# Mutating an antibody Fv against DsrE

The target is sulfur reduction protein DsrE from Heliomicrobium: MRDFPAFLVTLSFDKSDENRVTVAFTFAVEALKKGHTAGLVLLIEGVRVAEQGHVDTIDIGAPFRPVKELLDEFLALGGKLYICAACLHHNHVENLMPEAIVITGPDIVDFYMNAKSVAQFN

The starting Fv, numbered sequentially along each chain: VH: QVQLVQSGAEVKKPGSSVKVSCKVSGGTFRLYVINWVRQAPGQGLEWMGRIVVVSGDTNYAQKFQGRVTITADESTSTAYMELSSLRSEDTAVYYCARTFNGLGMDIWGQGTMVTVSS VL: DIQMTQSPSSLSASVGDRVTITCQASQDIGSSLNWYQHKPGKAPNLLISDASKLQTGVPSRFSGSGSGTHFTFTISSLQPEDIATYYCQHYKAGLISTFGQGTKLEIK

Predicted structure:
Amino acid sequence: MRDFPAFLVTLSFDKSDENRVTVAFTFAVEALKKGHTAGLVLLIEGVRVAEQGHVDTIDIGAPFRPVKELLDEFLALGGKLYICAACLHHNHVENLMPEAIVITGPDIVDFYMNAKSVAQFN
Amino acid sequence: QVQLVQSGAEVKKPGSSVKVSCKVSGGTFRLYVINWVRQAPGQGLEWMGRIVVVSGDTNYAQKFQGRVTITADESTSTAYMELSSLRSEDTAVYYCARTFNGLGMDIWGQGTMVTVSS
Amino acid sequence: DIQMTQSPSSLSASVGDRVTITCQASQDIGSSLNWYQHKPGKAPNLLISDASKLQTGVPSRFSGSGSGTHFTFTISSLQPEDIATYYCQHYKAGLISTFGQGTKLEIK
């Protein structure tokens, strides 16, 4: 039986747009704190967010929290971090964090079609 | 092989406080939610509260609001539960338990007996 | 606050019997319900998470089902080592959690 997050966040940026990375995780964490299920799908260059250590230096300053803290809290609260397989290969990402879940294009479409709400940070 | 090891048994007088520790070995402490659950003699399990380690965010059951404080220290991989204004009915075994990735409490400490008596 | 009510409060059954325990939530909790086994002198043991997901190493005779407000826990063929008290729990990481009052299971 496949579980679909009710709140789906998509993110196609990494250090190329630290604001988008920060806000994407902020919304995802807030959804979890409100008792919703949440998934965050990394696409295009955003797949680098799932490299170990990649987000450790992303801190855009108050009132926002560092992305490392947000990512860790997202995972602690049961957030699901999904990574597009084709994008992963295209960007030559190798050192993935163990919590990352590799998915396919068809999987991503299923997540879109079954979410109650989608927030896109593209 | 994550393990939770709690501090030893305590005997306390009414009106005092107790602070129970829960040291986590193995795994990645900052990614956990640490829950505290107690069982008084002849009673069922009672959830007291939890802390999200990385953020320090806490939630407490209404019954314990104002008397319980849960904290975590990442540098020692240890969570704490402090219960104040102790009464005889607070006599119980106190457990810490980890949740990870939104699942249930799959790893528990061994329990700490707290006895409140004159 | 969400209240969790288990039925029955106690149960006596023979080895090999099918055992069923139910849990009712005071409001819709989706599938956010866990089942625990608790034996005296030991820490509770998580058997089932998220209504129906069997934990690693838990025997297949244990199962869970349900969603919303009504949940069922089943032991398909009772074994002597299954003597324990069983608890349901509403759990969602962002929310306050609540245990049911427990069901004490004994062997005839």
């Amino acid at each position: 039986m496949r579980d679909f997050p009710a709140f789906l966040v998509t993110l196609s940026f990494d250090k190329s747009d630290e604001n988008r990375v920060t806000v994407a995780f902020t919304f995802a964490v807030e959804a979890l704190k409100k008792g919703h299920t949440a998934g965050l799908v990394l696409l295009i260059e955003g797949v680098r967010v799932a490299e170990q250590g990649h987000v450790d230096t992303i801190d855009i300053g108050a009132p926002f929290r560092p992305v490392k803290e947000l990512l860790d809290e997202f995972l602690a609260l049961g957030g699901k971090l999904y990574i597009c397989a084709a994008c992963l290969h295209h960007n030559h990402v190798e050192n993935l964090m163990p919590e990352a879940i590799v998915i396919t294009g068809p999987d991503i479409v299923d997540f879109y079609m079954n979410a109650k709400s989608v927030a896109q940070f593209n | 092989q994550v393990q939770l090891v709690q501090s030893g048994a305590e005997v306390k007088k009414p009106g005092s406080s107790v602070k129970v520790s829960c040291k986590v070995s193995g795994g990645t402490f900052r990614l956990y939610v640490i829950n505290w659950v107690r069982q008084a003699p002849g009673q069922g399990l009672e959830w007291m509260g939890r802390i999200v380690v990385v953020s320090g965010d806490t939630n407490y059951a209404q019954k314990f609001q104002g008397r319980v404080t849960i904290t975590a220290d990442e540098s020692t991989s240890t969570a704490y539960m402090e219960l104040s204004s102790l009464r005889s009915e607070d006599t119980a075994v106190y457990y810490c338990a980890r949740t990870f990735n939104g699942l249930g409490m799959d790893i528990w400490g061994q329990g700490t007996m707290v006895t409140v008596s004159s | 606050d969400i209240q969790m009510t288990q039925s029955p409060s106690s149960l006596s059954a023979s080895v090999g019997d099918r055992v069923t325990i139910t849990c009712q939530a005071s409001q819709d909790i989706g599938s956010s319900l866990n089942w625990y086994q608790h034996k005296p002198g030991k820490a509770p043991n998580l058997l089932i998470s998220d209504a129906s997901k069997l934990q690693t190493g838990v025997p297949s005779r244990f199962s869970g089902s349900g969603s919303g407000t009504h949940f069922t826990f089943t032991i398909s063929s009772l074994q002597p080592e299954d003597i324990a008290t069983y608890y349901c729990q509403h759990y969602k990481a962002g929310l306050i959690s609540t245990f049911g009052q427990g069901t004490k299971l004994e062997i005839k």

All structures and effects on binding described here are computed, and none has been tested experimentally.

## Round 1: heavy N101R + light G30D + light S52L

These mutations come out ahead in the prediction and form the new parent. In CDR-H3, heavy Asn101 hydrogen bonds to target Lys80. The longer arginine instead lies against target Glu99 and hydrogen bonds to its backbone, placing a positive side chain by an acidic one. Neither light position makes a stable contact, so arginine is the likeliest contributor, though it is not tested alone.

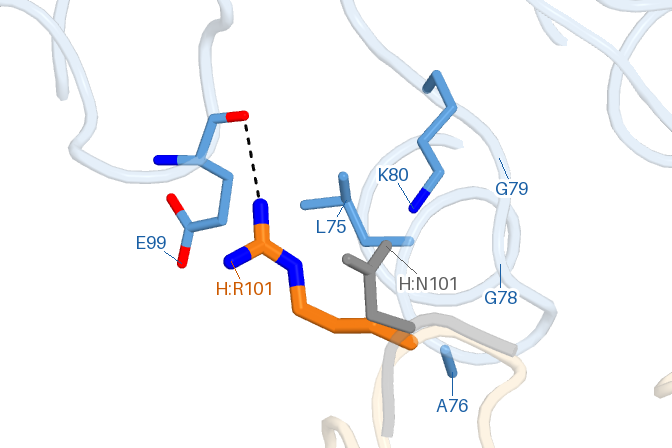
Heavy N101R near target Lys80 and Glu99, with the old side chain gray, the new one orange and target residues blue. Here and below, any dashes link polar atoms that lie close in one sampled model; only those that persist from model to model count as bonds in the text.

## Round 2: heavy R30L + heavy D57A + light G94P

The result is a large predicted loss, and the parent stays. The variant cannot be placed reliably on the target. In the parent, heavy Arg30 forms a salt bridge with target Asp72, which leucine cannot do. That may outweigh any relief from removing heavy Asp57 beside the like-charged target Glu73, while proline could also constrain CDR-L3.

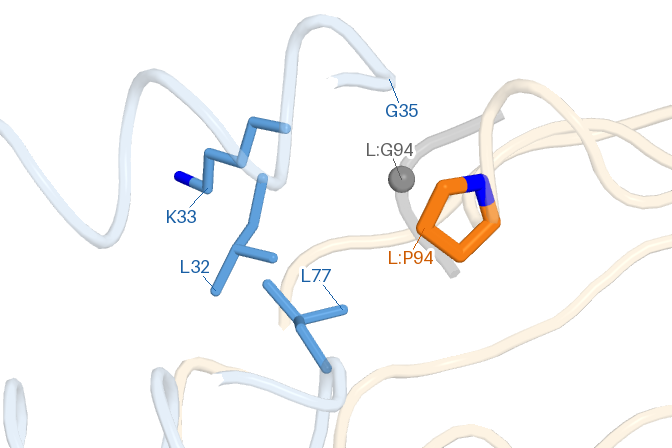
Light G94P laid onto the parent's pose, near target Leu32, Lys33 and Leu77.

## Round 3: heavy S55V + light S31N + light D50Y

Predicted affinity is lower. Heavy Val55 rests against target Glu69 and Glu73 but lacks the hydroxyl with which serine hydrogen bonds to Glu73. Neighboring heavy Val52 and Val54 also lose packing. Neither mutated light residue engages the target steadily, which suggests that the missing hydroxyl matters.

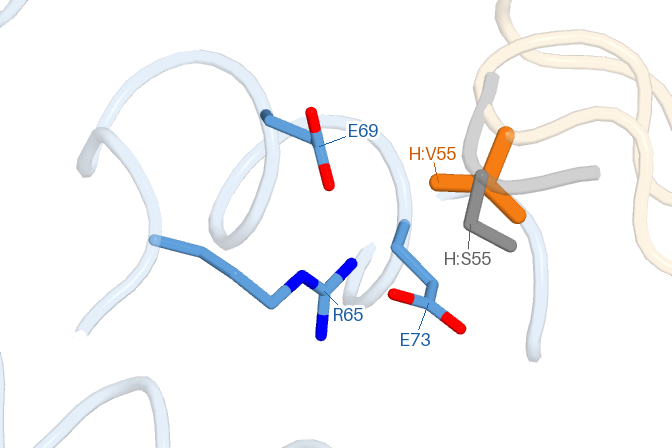
Heavy S55V beside target Arg65, Glu69 and Glu73.

## Round 4: heavy G102T + light A93Y

This pair underperforms badly in silico and yields no dependable model of the complex. In the parent, heavy Gly102 hydrogen bonds backbone to backbone with target Ala76, and light Ala93 sits against target Leu77. Such close approaches may leave no room for a branched or aromatic side chain.

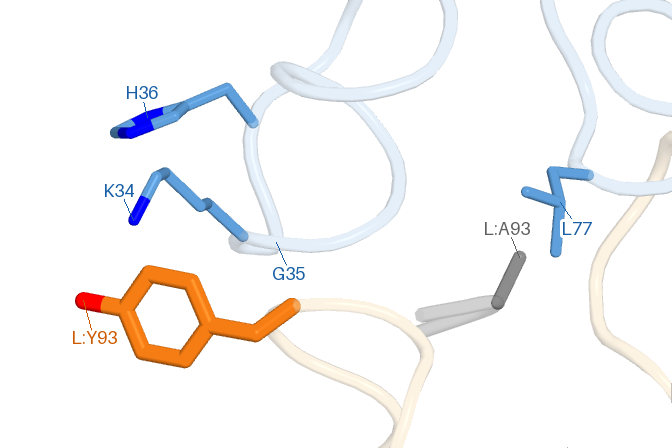
Light A93Y laid onto the parent's pose, near target Gly35, His36 and Leu77.

## Round 5: heavy V52F + heavy S55A + light G94N

The combination is expected to hurt greatly, and its position on the target is uncertain. The parent meets target Glu73 with packing from heavy Val52 and a hydrogen bond from heavy Ser55. Phenylalanine may crowd this spot, and alanine removes the hydroxyl. Light Asn94 also gives up glycine's backbone freedom.

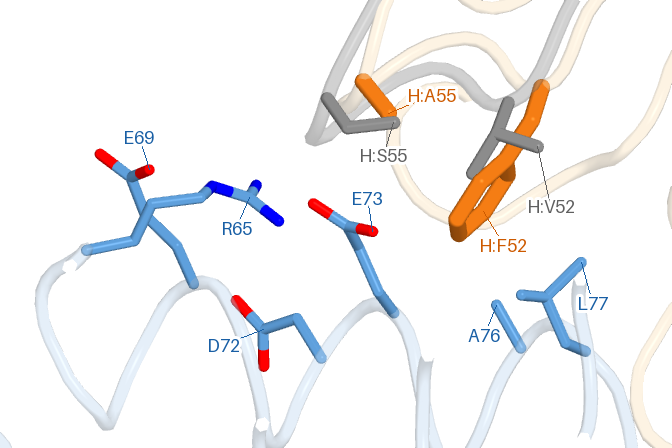
Heavy V52F + S55A near target Glu69, Glu73 and Leu77.

## Round 6: heavy V33L + light D50E + light L95E

The variant comes out behind in the prediction. Heavy Leu33 keeps valine's contact with target Ala76 and adds Leu77. However, light Glu95 only grazes target Gly35, where leucine packs, and light Glu50 lies near the like-charged target Asp3. These costs plausibly exceed any benefit from the extra hydrophobic contact.

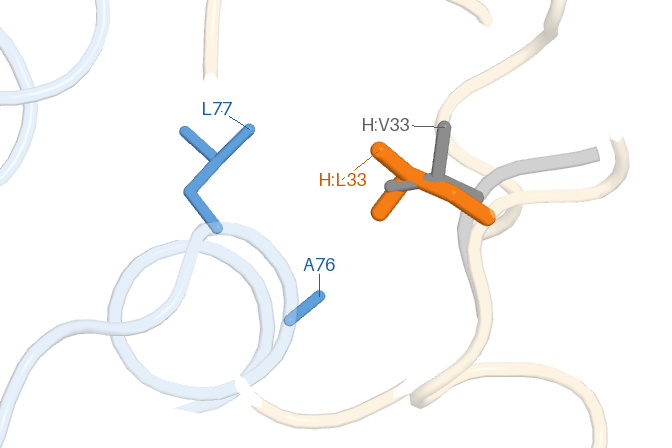
Heavy V33L beside target Ala76 and Leu77.

## Round 7: heavy V33I + heavy R101S

This is a predicted loss. Heavy Ile33 also reaches target Leu77, but heavy Ser101 gives up both of arginine's interactions with target Glu99, making a backbone hydrogen bond to target Lys80 instead. Serine is probably too short to do arginine's job, although a cost from enlarging heavy Val33 cannot be excluded.

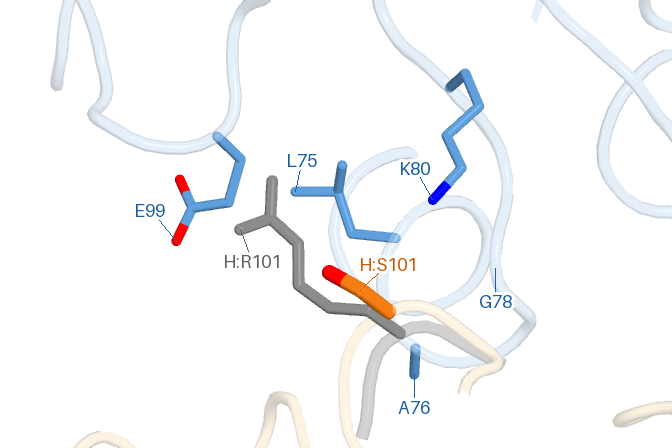
Heavy R101S near target Lys80 and Glu99.

## Round 8: light S31Y + light L52D

Predicted affinity is higher, and both mutations are carried forward. Two light positions that had no lasting contact now engage target Arg2: Tyr31 packs against it and Asp52 forms a salt bridge. The backbone of light Asp50 adds a hydrogen bond to the same residue. Arginine's flat, positive group suits both an aromatic ring and a carboxylate, so either mutation or both may contribute.

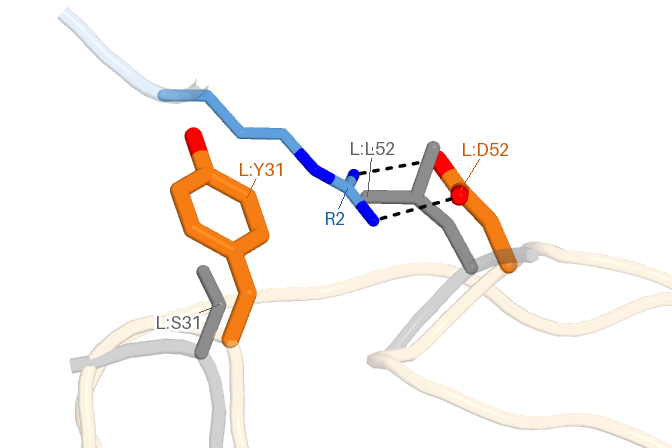
Light S31Y + L52D around target Arg2.

## Round 9: heavy L31Q + heavy V54K

The prediction puts this pair far behind, with no trustworthy bound arrangement. In the parent, heavy Leu31 lies against target Asp72, and heavy Val54 against target Glu69, Asp72 and Glu73. Lysine looks attractive beside these acids, but the helix may need compact nonpolar packing here more than an opposite charge.

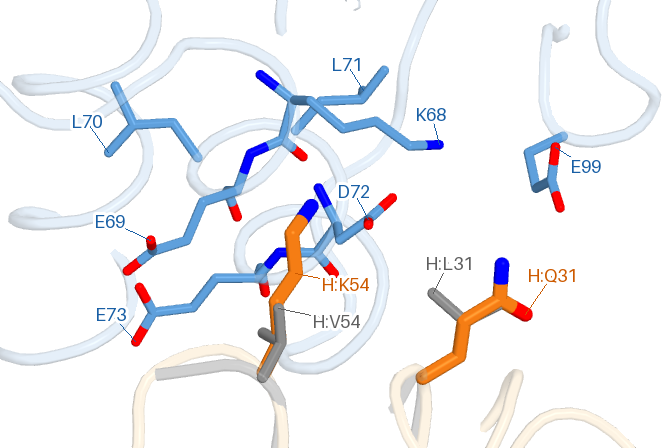
Heavy L31Q + V54K laid onto the parent's pose, near target Glu69, Asp72 and Glu73.

## Round 10: heavy R101F + light D50Y + light L95I

Predicted affinity falls sharply. Heavy Phe101 contacts target Leu75 as well as Glu99, and light Tyr50 adds packing against target Arg2. Yet each removes a charge complementary to its target neighbor, and light Ile95 fits target Gly35 more loosely than leucine. Extra aromatic contact apparently does not compensate.

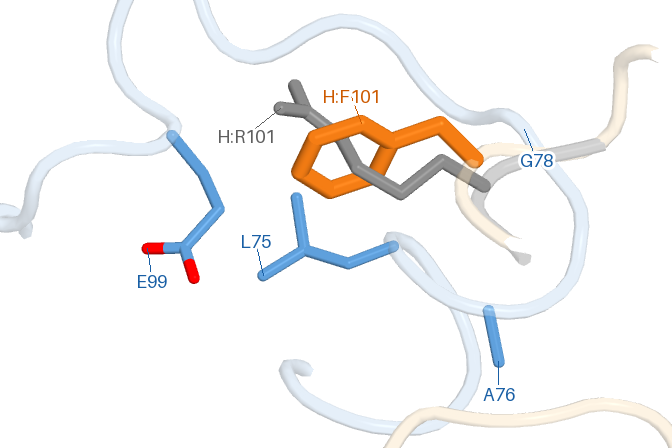
Heavy R101F near target Leu75 and Glu99.

## Round 11: heavy L103E + light S32D + light D50G

This set outperforms the parent in silico and replaces it. The contacts do not explain why. Heavy Glu103 and light Asp32, like their predecessors, have no stable target partner, and light Lys92 loses its hydrogen bond to target Gly35. Light Gly50 keeps the backbone hydrogen bond to target Arg2, which needs no side chain.

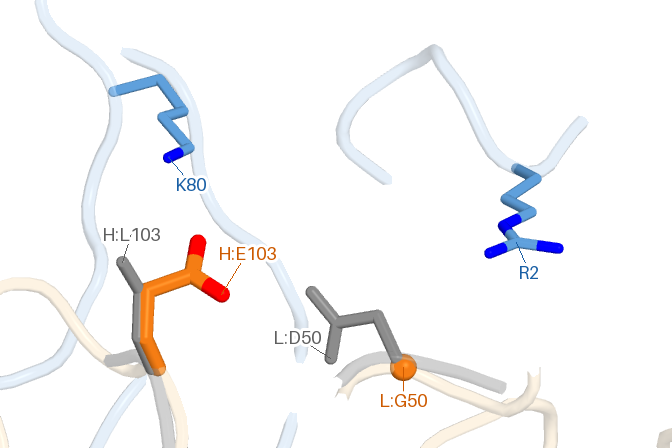
Light D50G + heavy L103E with target Arg2 and Lys80.

## Round 12: heavy R101K + heavy E103L + light D52S

These mutations are expected to hurt. Heavy Lys101 stays positive but only brushes target Glu99, suggesting that arginine's shape and hydrogen bonding matter beyond its charge. Light Ser52 loses the salt bridge to target Arg2, another plausible cost. Restored heavy Leu103 makes no steady contact.

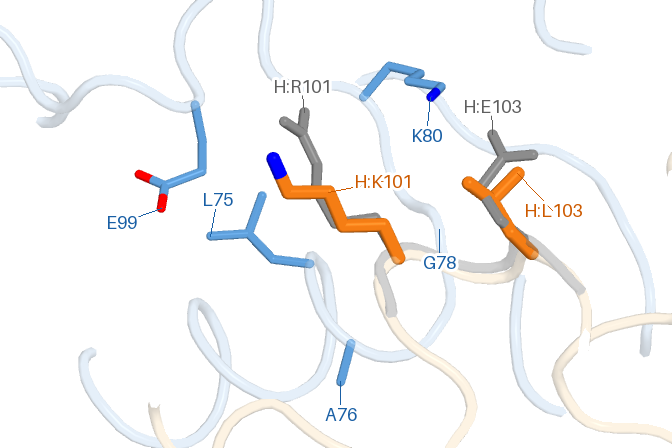
Heavy R101K + E103L near target Lys80 and Glu99.

## Round 13: light Y31D + light D52Y + light L95A

A large predicted loss follows. Swapping the ring and the acid removes both side-chain contacts with target Arg2: light Asp31 sits near the like-charged target Asp3, and light Tyr52 merely skims target Met1. Placement seems to matter more than composition, though the short light Ala95 also loses touch with target Gly35.

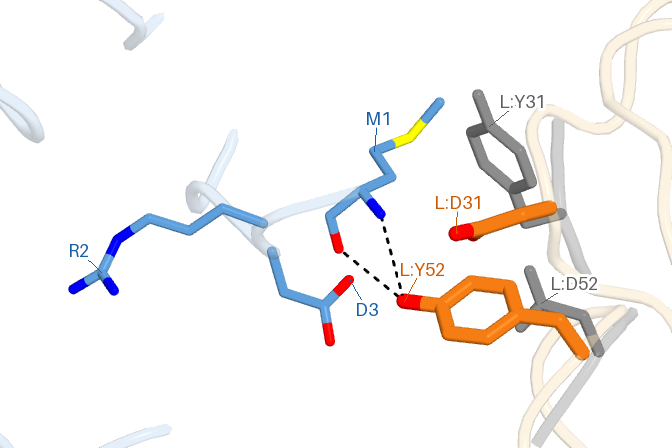
Light Y31D + D52Y near target Met1, Arg2 and Asp3.

## Round 14: heavy R30E + heavy R101N + light Y31E

Predicted affinity is much lower. Heavy Glu30 turns the salt bridge with target Asp72 into a likely repulsion, heavy Asn101 lets go of target Glu99, and light Glu31 loses tyrosine's packing against target Arg2. The backbone bond from heavy Gly102 to target Ala76 also disappears. The damage cannot be assigned to one mutation.

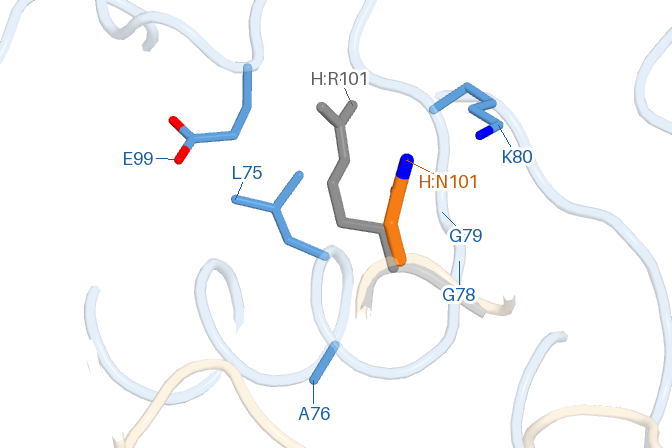
Heavy R101N near target Leu75, Lys80 and Glu99.

## Round 15: heavy L31I + heavy S55R

The pair comes out far behind in the prediction. Heavy Ile31 adds contact with target Glu99. Heavy Arg55 gains a salt bridge to target Glu69, but loses the hydrogen bond to Glu73 and approaches the target's positive Lys33 and Arg65. Heavy Gly102 and light Leu95 lose contacts too, so the new bridge probably comes at the expense of the wider fit.

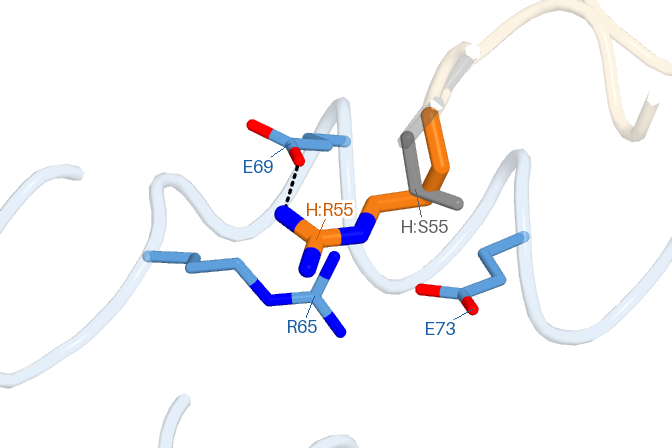
Heavy S55R beside target Arg65, Glu69 and Glu73.

## Round 16: heavy R101H + light D52Q

In silico, this variant underperforms by a wide margin. Heavy His101 settles against target Leu75 instead of Glu99. Neutral light Gln52 cannot form the salt bridge to target Arg2, and light Tyr31 loses its packing there as well, hinting that the bridge helps position Arg2 against the ring.

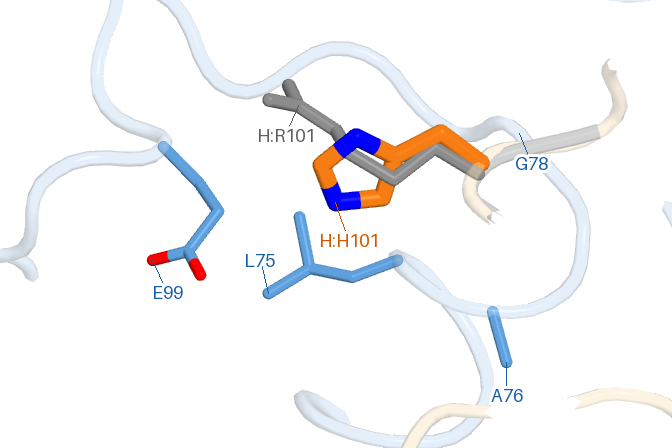
Heavy R101H near target Leu75 and Glu99.

## Round 17: heavy L31A + light G50D + light G94P

The outcome is a predicted loss. Heavy Ala31 lacks leucine's contact with target Asp72, while light Asp50 keeps the backbone bond to target Arg2. Next to the proline, light Lys92 and Ala93 lose packing against target Gly35 and Leu77, respectively, possibly because the loop changes shape.

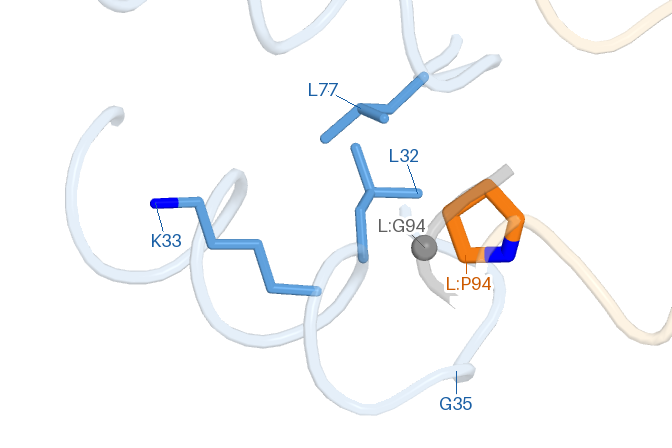
Light G94P near target Leu32, Gly35 and Leu77.

## The resulting design

The best design comes from round 11 and is far ahead of the start in the prediction. It carries heavy N101R + L103E and light G30D + S31Y + S32D + D50G + S52D, and its interface is modeled with confidence.

Its sequence: VH: QVQLVQSGAEVKKPGSSVKVSCKVSGGTFRLYVINWVRQAPGQGLEWMGRIVVVSGDTNYAQKFQGRVTITADESTSTAYMELSSLRSEDTAVYYCARTFRGEGMDIWGQGTMVTVSS VL: DIQMTQSPSSLSASVGDRVTITCQASQDIDYDLNWYQHKPGKAPNLLISGADKLQTGVPSRFSGSGSGTHFTFTISSLQPEDIATYYCQHYKAGLISTFGQGTKLEIK

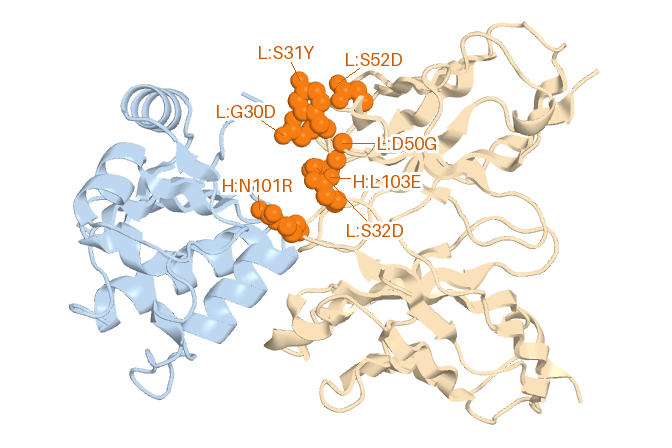
The final complex, with the target pale blue, the binder pale orange and side chains that differ from the start as orange spheres.

## What this target wants from a binder

Because mutations come in groups, preferences at single positions are inferences. Along the target helix from Glu69 to Leu77, the predictions favor a positive heavy Arg30 for target Asp72 and a small hydroxyl, heavy Ser55, for target Glu73. Heavy Leu31, Val33, Val52 and Val54 supply aliphatic packing, while small heavy Gly102 and light Ala93 allow a close approach.

Outside the helix, they favor heavy Arg101 against target Glu99, light Leu95 against target Gly35, and aromatic light Tyr31 with acidic light Asp52 around target Arg2. Light Gly50 contributes through its backbone.

The predictions disfavor variants that enlarge the small interface residues, replace light Gly94, put acids beside target Asp3 or Asp72, or trade a well-placed charge or hydrogen bond for extra packing.